The target is a bacterial Pleckstrin homology domain-containing protein from Thermoplasmata.

Target sequence: MGLTKKDLTVDDEGIIIDHSLVSLTLPYSEIEDAVLVDEESFKLGHVVSGEKTDRRYIGKYVNSAFGIYTMYAYADVPKFIVVTYGGGKTLVFNLPTVSATEKTAEKMGAVSE

Starting minibinder sequence: MSLAELLERLIGRLRELVRLESGEEARFYKRLIEAIKREFPDGAKNIPRVVRALERMLAVVEEEERRARRRARRRSQ

Backbone model:
């Protein structure tokens, strides 16, 4: 028993987000690109639906860098993984710590920006 | 395609989605139109990064419209 059920899982098969505001299953075969970025590299933009608070960024967002995109992140973690999938769609997410986010990005083969 | 043309086409496709969908889906597309207008105001510069973002968004919205039209045809059969 090594796996604790969480809203976000990143494993050898892909990414699963199972949250009331975001439900997304991405096998790695659908992932076109992944980039690790700093908070300063993009603007969150405008939330279309979901949550934008001091604690979490979760939902559908629009900005000039990514267009419409899915956000699943901790607001106090200034690192993000930007995933392009399914013919040009964008997921932006992070984990509860900078270290966990960086380790996950490395595991996924993400390019650092 | 120019930035102005991309924006016009994008909003046009989203308006069609508002017409094709109902309830929460239609409200989502209405909110999306408003968010786009805020993030890409009139006179926005034709910056390559911005054009690429709009091209991605248009592609996503066009696929959603195709899916919505397929659902509508199935309901009529």
């Amino acid at each position: 028993m090594g796996l604790t059920k969480k809203d976000l899982t990143v494993d050898d098969e892909g990414i699963i987000i199972d949250h009331s505001l975001v439900s997304l299953t991405l096998p790695y075969s659908e992932i076109e690109d992944a980039v690790l970025v700093d908070e300063e590299s993009f603007k969150l933009g405008h939330v279309v639906s979901g949550e934008k608070t001091d604690r979490r960024y979760i939902g559908k967002y629009v900005n000039s860098a990514f267009g419409i995109y899915t956000m699943y992140a901790y607001a106090d973690v200034p690192k993000f993984i930007v995933v392009t999938y399914g013919g040009g769609k964008t997921l932006v997410f992070n984990l509860p710590t900078v270290s966990a986010t960086e380790k996950t990005a490395e595991k996924m083969g993400a390019v650092s920006e | 395609m120019s930035l102005a043309e991309l924006l016009e086409r994008l909003i046009g496709r989203l308006r069609e989605l508002v017409r094709l969908e109902s309830g929460e889906e239609a409200r989502f597309y209405k909110r999306l139109i408003e968010a786009i207008k805020r993030e890409f105001p009139d006179g926005a510069k034709n910056i390559p990064r911005v054009v690429r973002a709009l091209e991605r968004m248009l592609a996503v919205v066009e696929e959603e419209e195709r899916r919505a039209r397929r659902r509508a045809r199935r309901r009529s059969q």

All structures here, and all judgements of whether a change strengthens, weakens or preserves binding, are computed rather than measured.

In the starting binder, the first reference, Arg31 on helix 2 touches target Val48 and hydrogen-bonds to its backbone, while loop residue Phe40 rests on target Ser64. What is the binding consequence of Arg31Lys + Phe40Tyr?

Predicted binding is essentially unaltered, so the reference stays. Lys31 only grazes target Val48, but Tyr40 keeps the Ser64 contact and adds hydrogen bonds to the backbone of target Asn63 and Ser64. The gain may offset the loss.

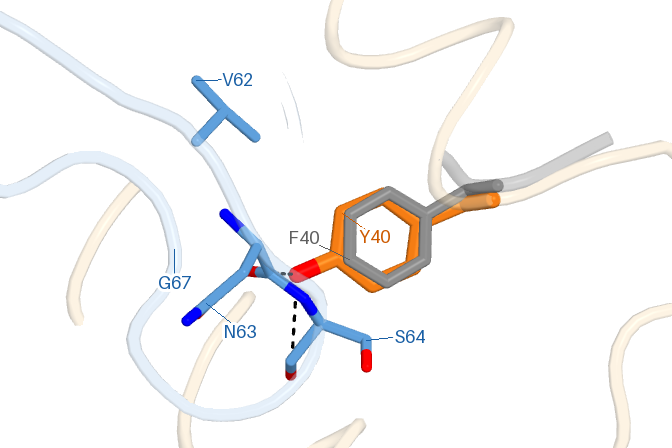
Phe40Tyr, with the old side chain in gray, the new one in orange, and target Val62, Asn63, Ser64 and Gly67 in blue. In every panel, a dashed line is a polar contact in that particular model; the text goes by what most predictions agree on, which may be fewer bonds.

Binder Ala35, on helix 2, sits against target His46 and Val62. Is the Ala35Ile mutant a worse binder than the reference?

Yes, it is predicted to bind worse and is dropped. No reliable bound structure emerges, but a branched side chain plausibly crowds a space suited to a methyl group.

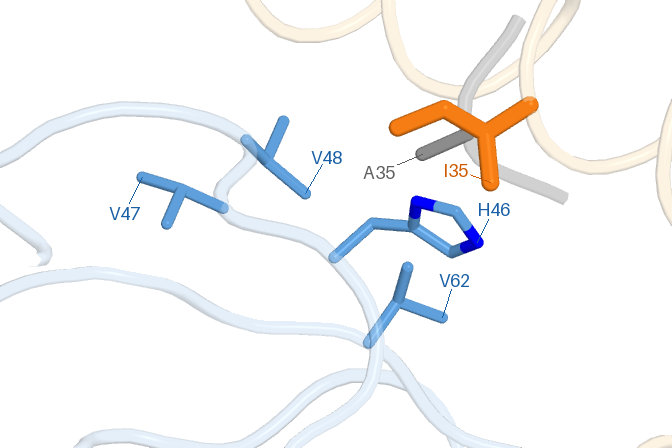
Ala35Ile beside target His46, Val47, Val48 and Val62.

Binder Leu32, on helix 2, contacts target Val48 and Ile68, and Phe40 meets target Ser64. Would Leu32Ile + Phe40Thr make binding worse or better?

Worse, by prediction, and neither change is kept. The mutant's placement is uncertain. Branching near the backbone may spoil the fit at 32, or threonine may be a poor substitute for the ring at 40.

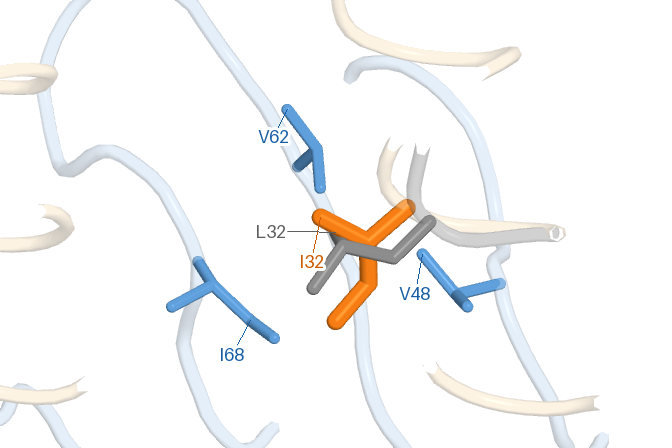
Leu32Ile, overlaid on the earlier pose, with target Val48, Val62 and Ile68.

Does Arg31Ser + Phe40Trp, which replaces the binder's partners for target Val48 and Ser64, favour binding or disfavour it?

It disfavours predicted binding, and the reference stands. The new contacts cannot be read with confidence. Serine is probably too short for arginine's hydrogen bond, and tryptophan may be too bulky, but the effects cannot be separated.

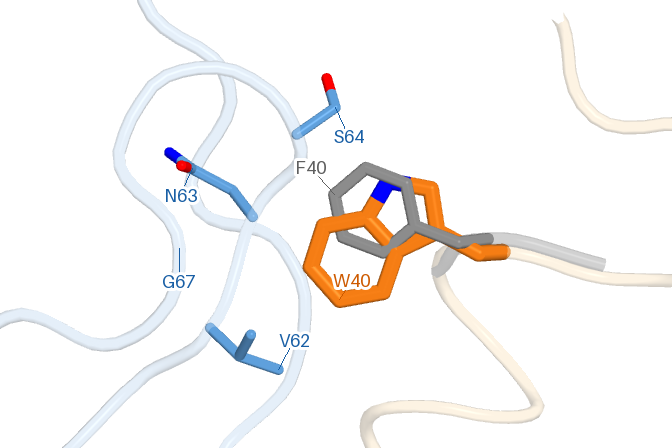
Phe40Trp near target Val62, Asn63, Ser64 and Gly67.

Binder Ala53, on helix 3, lightly brushes target Ser64 through Gly67. Suppose Ala53Ser is swapped in: is that an upgrade?

Yes, a predicted upgrade, and this mutant becomes the reference. Ser53 hydrogen-bonds to the backbone of target Ile68, and the binder shifts. Its Glu39 gains a hydrogen bond to the backbone of target Ser64, while Arg49 and Val50 reach target Phe66 and Ala65, respectively. These gains apparently outweigh some packing lost by binder Phe28, Arg31 and Leu32.

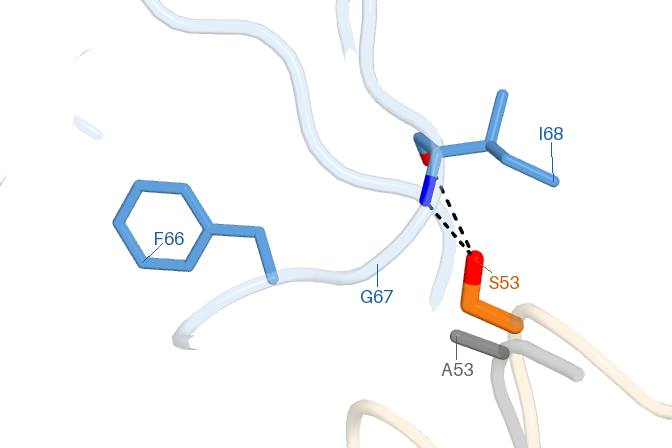
Ala53Ser with target Phe66, Gly67 and Ile68, the old binder overlaid on the new pose.

On helix 2, Phe28 now lies against target Val48 and Ser49, and Glu39 touches target Val62 and Asn63 besides bonding to Ser64. Is Phe28His + Glu39Tyr likely to improve, impair or maintain binding?

It is expected to impair binding and is discarded. Neither new side chain holds a steady contact, and the binder moves, losing interactions at Arg31, Ala35 and Arg38. A more polar ring at 28, a bulkier residue at 39, or both may unseat the helix.

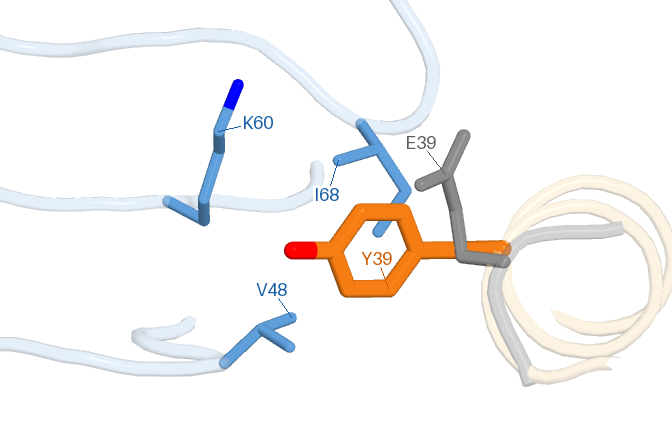
Glu39Tyr with target Val48, Lys60 and Ile68, the old binder overlaid on the new pose.

Binder Ala35 faces target His46 and Val62, and Phe40 covers target Ser64. What does Ala35Ile + Phe40Gly do to binding?

Predicted binding is greatly reduced, so the reference holds. No dependable complex is found. Isoleucine at 35 is already unfavourable alone, and glycine may add to the damage by removing the ring and loosening the loop.

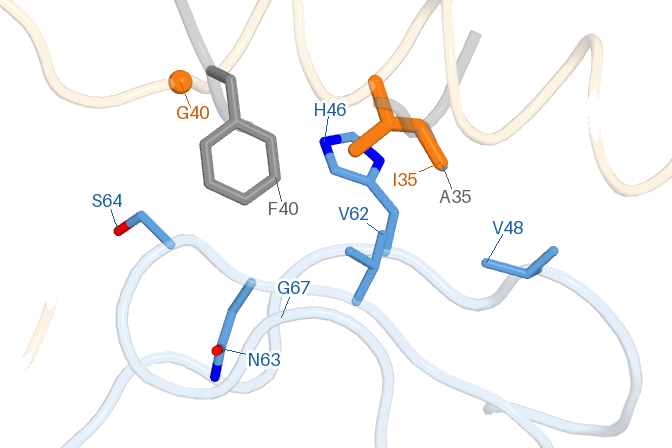
Ala35Ile + Phe40Gly with target His46, Val48, Val62 and Ser64.

Binder Leu54, on helix 3, makes only glancing contact with target Ile68. Is the binder worse than the reference after Leu54Gly?

Yes, it is predicted to bind far worse, and the change is rejected. The mutant has no clear docking position. So slight a contact hardly explains the loss; glycine's flexibility may instead destabilise the helix.

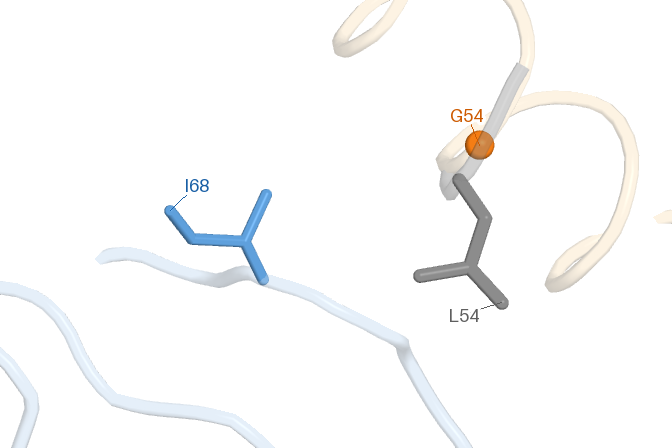
Leu54Gly beside target Ile68.

On helix 3, Val50 contacts target Ala65, Phe66 and Gly67, while Leu54 skims target Ile68. Would Val50Pro + Leu54Ala make the binder worse or better?

Better, as computed, and both changes enter the reference. Pro50 rests on target Ser64, and Ala54 has no lasting target contact. Binder Arg31 and Leu32 regain packing against target Val48 and Ile68, and Arg49 meets target Ala65, though hydrogen bonds from binder Glu39, Ser53 and Arg56 are lost. Closer packing may be the benefit. Leucine at 54 is dispensable here, perhaps because alanine, unlike glycine, supports a helix.

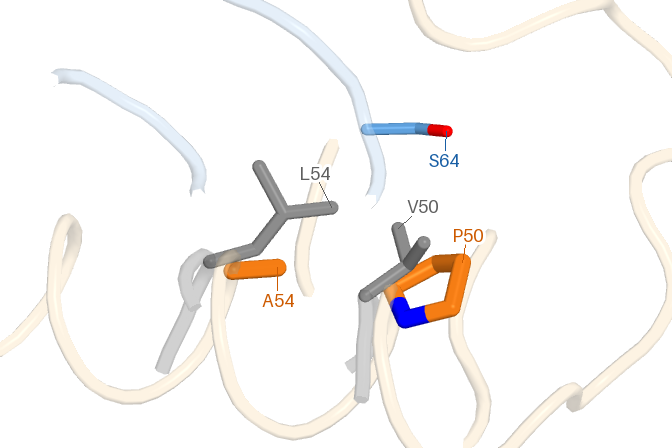
Val50Pro + Leu54Ala with target Ser64, the old binder overlaid on the new pose.

Binder Ala35 still adjoins target His46 and Val62, and Phe40 target Ser64. Does Ala35Met + Phe40Leu favour binding or disfavour it?

It strongly disfavours modelled binding and is set aside. The bound arrangement is unresolved. Crowding at 35 again fits, although losing the aromatic ring at 40 could contribute.

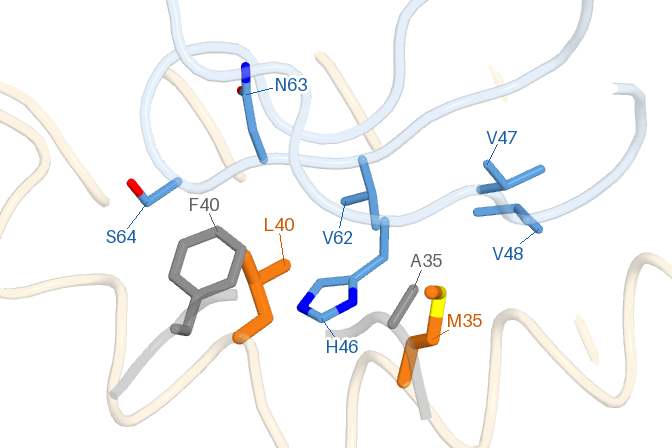
Ala35Met + Phe40Leu among target His46, Val48, Val62 and Ser64.

Binder Leu32 leans on target Val48 and Ile68, a helical turn from where Ala35 meets target His46 and Val62. Would swapping in Leu32Asn + Ala35Ser be an upgrade?

No, it is a large predicted downgrade and is not retained. There is no trustworthy pose to inspect, but burying polar groups against valine and isoleucine would probably cost their hydrogen bonds to water without replacing them.

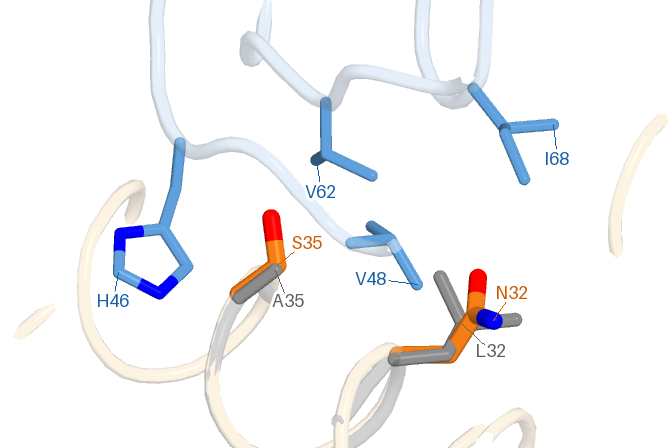
Leu32Asn + Ala35Ser, overlaid on the earlier pose, with target His46, Val48, Val62 and Ile68.

Neither Ala44, in the binder's loop, nor Val60, on helix 3, touches the target consistently. Should Ala44Met + Val60Glu improve, impair or maintain binding?

It is expected to improve binding and becomes the reference. Met44 reaches target Ser64, and Glu60 just grazes target Ile68 and Lys89. Added packing or attraction between glutamate and lysine could be responsible; neither change is tested alone.

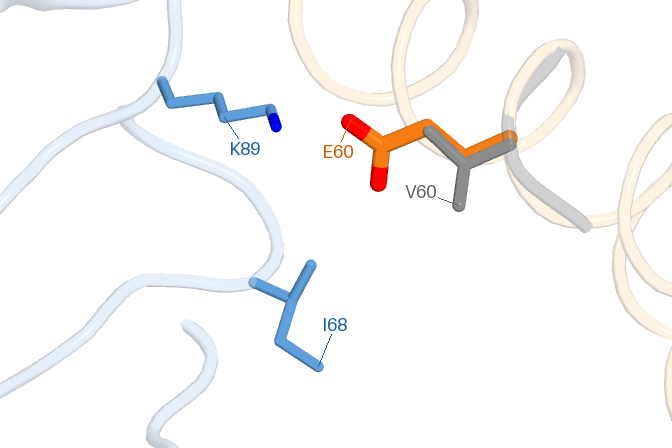
Val60Glu with target Ile68 and Lys89.

Binder Glu39 lies along target Gly45, Val62 and Asn63, and Met57, on helix 3, covers target Gly67 and Ile68. What follows for binding from Glu39Arg + Met57Ile?

Computed binding drops sharply, leaving the reference in place. The mutant cannot be placed reliably. A longer, oppositely charged residue may not suit position 39, and isoleucine may lack methionine's flexible reach.

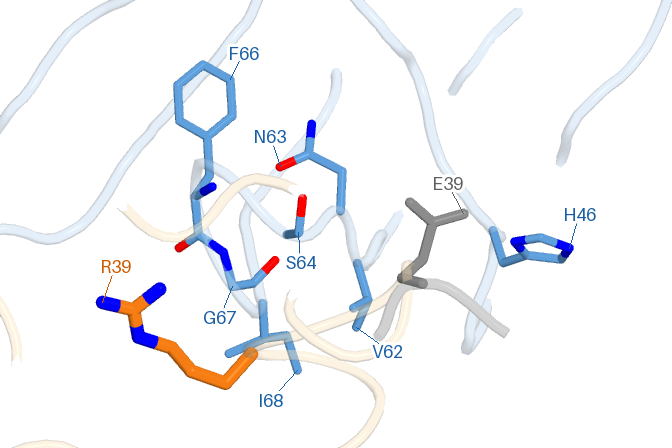
Glu39Arg, overlaid on the earlier pose, near target His46, Val62, Asn63 and Ser64.

Binder Phe28 spans target Val48, Ser49, Lys60 and Ile68, while Arg49, on helix 3, touches target Ala65. Does Phe28Ile + Arg49Lys give a worse binder than the reference?

Yes, far worse by prediction, and it goes no further. Ile28 scarcely reaches target Val48, and Lys49 only brushes target Ser64 and Ala65. Losing the broad ring is a plausible cause, though the lysine may share the blame.

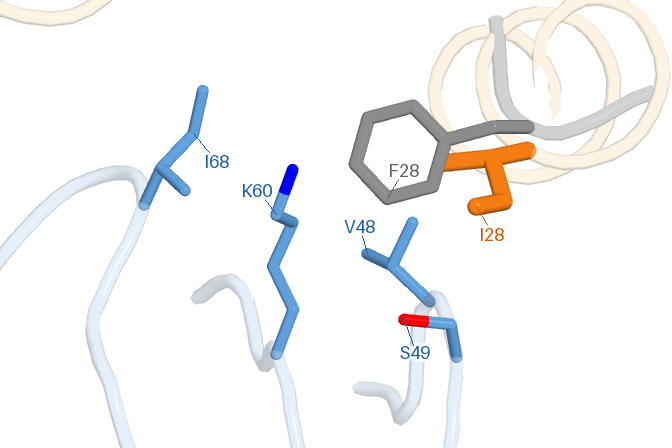
Phe28Ile with target Val48, Ser49, Lys60 and Ile68.

On helix 3, Val51 has no stable target contact, while Ser53 now touches target Phe66 and hydrogen-bonds to the backbone of target Ser64. Would Val51Ile + Ser53Ala make binding worse or better?

Better, according to the prediction, and the mutant becomes the reference. Ala53 keeps the Phe66 contact without the hydrogen bond, and Ile51 does not engage the target, so the contacts do not explain the gain. Isoleucine may improve the binder's internal packing, or alanine's helix preference may matter more now that the earlier bond to target Ile68 is gone.

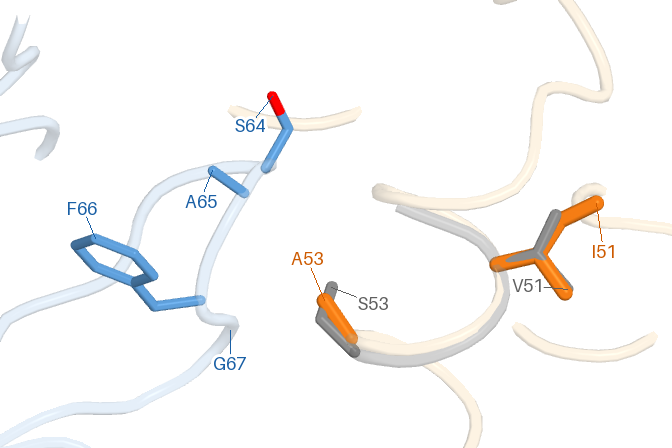
Val51Ile + Ser53Ala with target Ser64, Ala65, Phe66 and Gly67.

Binder Phe40 rests on target Ser64, and Ala53 on target Phe66. Does Phe40Pro + Ala53Arg favour binding or disfavour it?

It heavily disfavours predicted binding and is dropped. No convincing complex results. Arginine may be too large for a site that accepts alanine and serine, and proline may distort the loop.

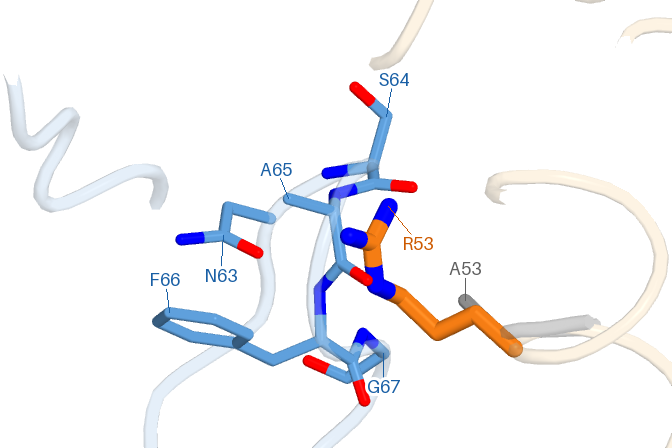
Ala53Arg, overlaid on the earlier pose, with target Asn63 through Gly67.

Binder Glu39 contacts target Gly45, His46, Val62 and Asn63, and Met44 contacts target Ser64. Suppose Glu39Pro + Met44Asn is introduced: is that an upgrade?

No, it is a steep predicted downgrade, and the reference is unchanged. The binding geometry is uncertain. Proline, lacking a backbone NH, probably disrupts the end of helix 2, while asparagine may forfeit methionine's packing.

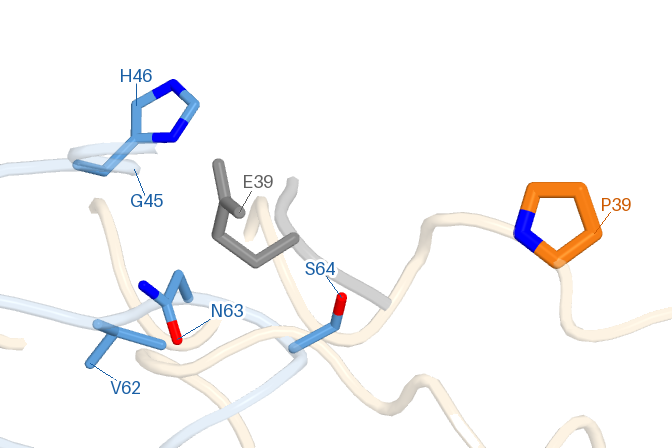
Glu39Pro, overlaid on the earlier pose, with target Gly45, His46, Val62, Asn63 and Ser64.

The best design overall carries Ala44Met + Val50Pro + Val51Ile + Leu54Ala + Val60Glu. Its interface is confidently modelled, and it is predicted to bind far better than the starting binder.

Final sequence: MSLAELLERLIGRLRELVRLESGEEARFYKRLIEAIKREFPDGMKNIPRPIRAAERMLAEVEEEERRARRRARRRSQ

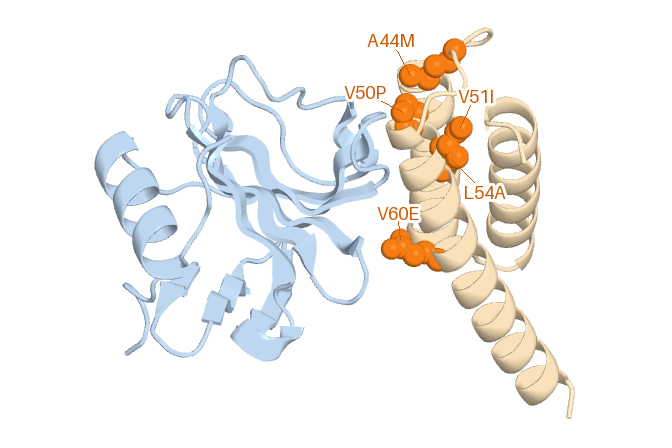
The final complex, with the target in pale blue, the binder in pale orange and side chains that differ from the start as orange spheres.

The predictions favour a binder whose helix 2 lays a largely nonpolar face across the target's strand residues His46, Val48, Val62 and Ile68. That means a broad hydrophobic ring at 28, leucine at 32 and a small alanine at 35, flanked by Arg31 bonding to the backbone of target Val48, Arg38 against target His46, and Glu39 along target Val62 and Asn63.

Around target Ser64, they favour phenylalanine or perhaps tyrosine at binder position 40, with Met44 and Pro50, each of which arrives alongside another change. Helix 3 follows target Ala65 through Ile68 with Arg49, a small residue at 53 and a flexible Met57, while Arg56 bonds to the backbone of target Gly88 and Glu60 lies near target Lys89.

The clearest things to avoid in the binder are isoleucine at 35 and glycine at 54, each predicted to harm binding on its own. Paired changes also argue, less directly, against other bulky residues at 35 or 53, polar residues on the nonpolar face, losing the ring at 28 or 40, and tyrosine, arginine or proline at 39.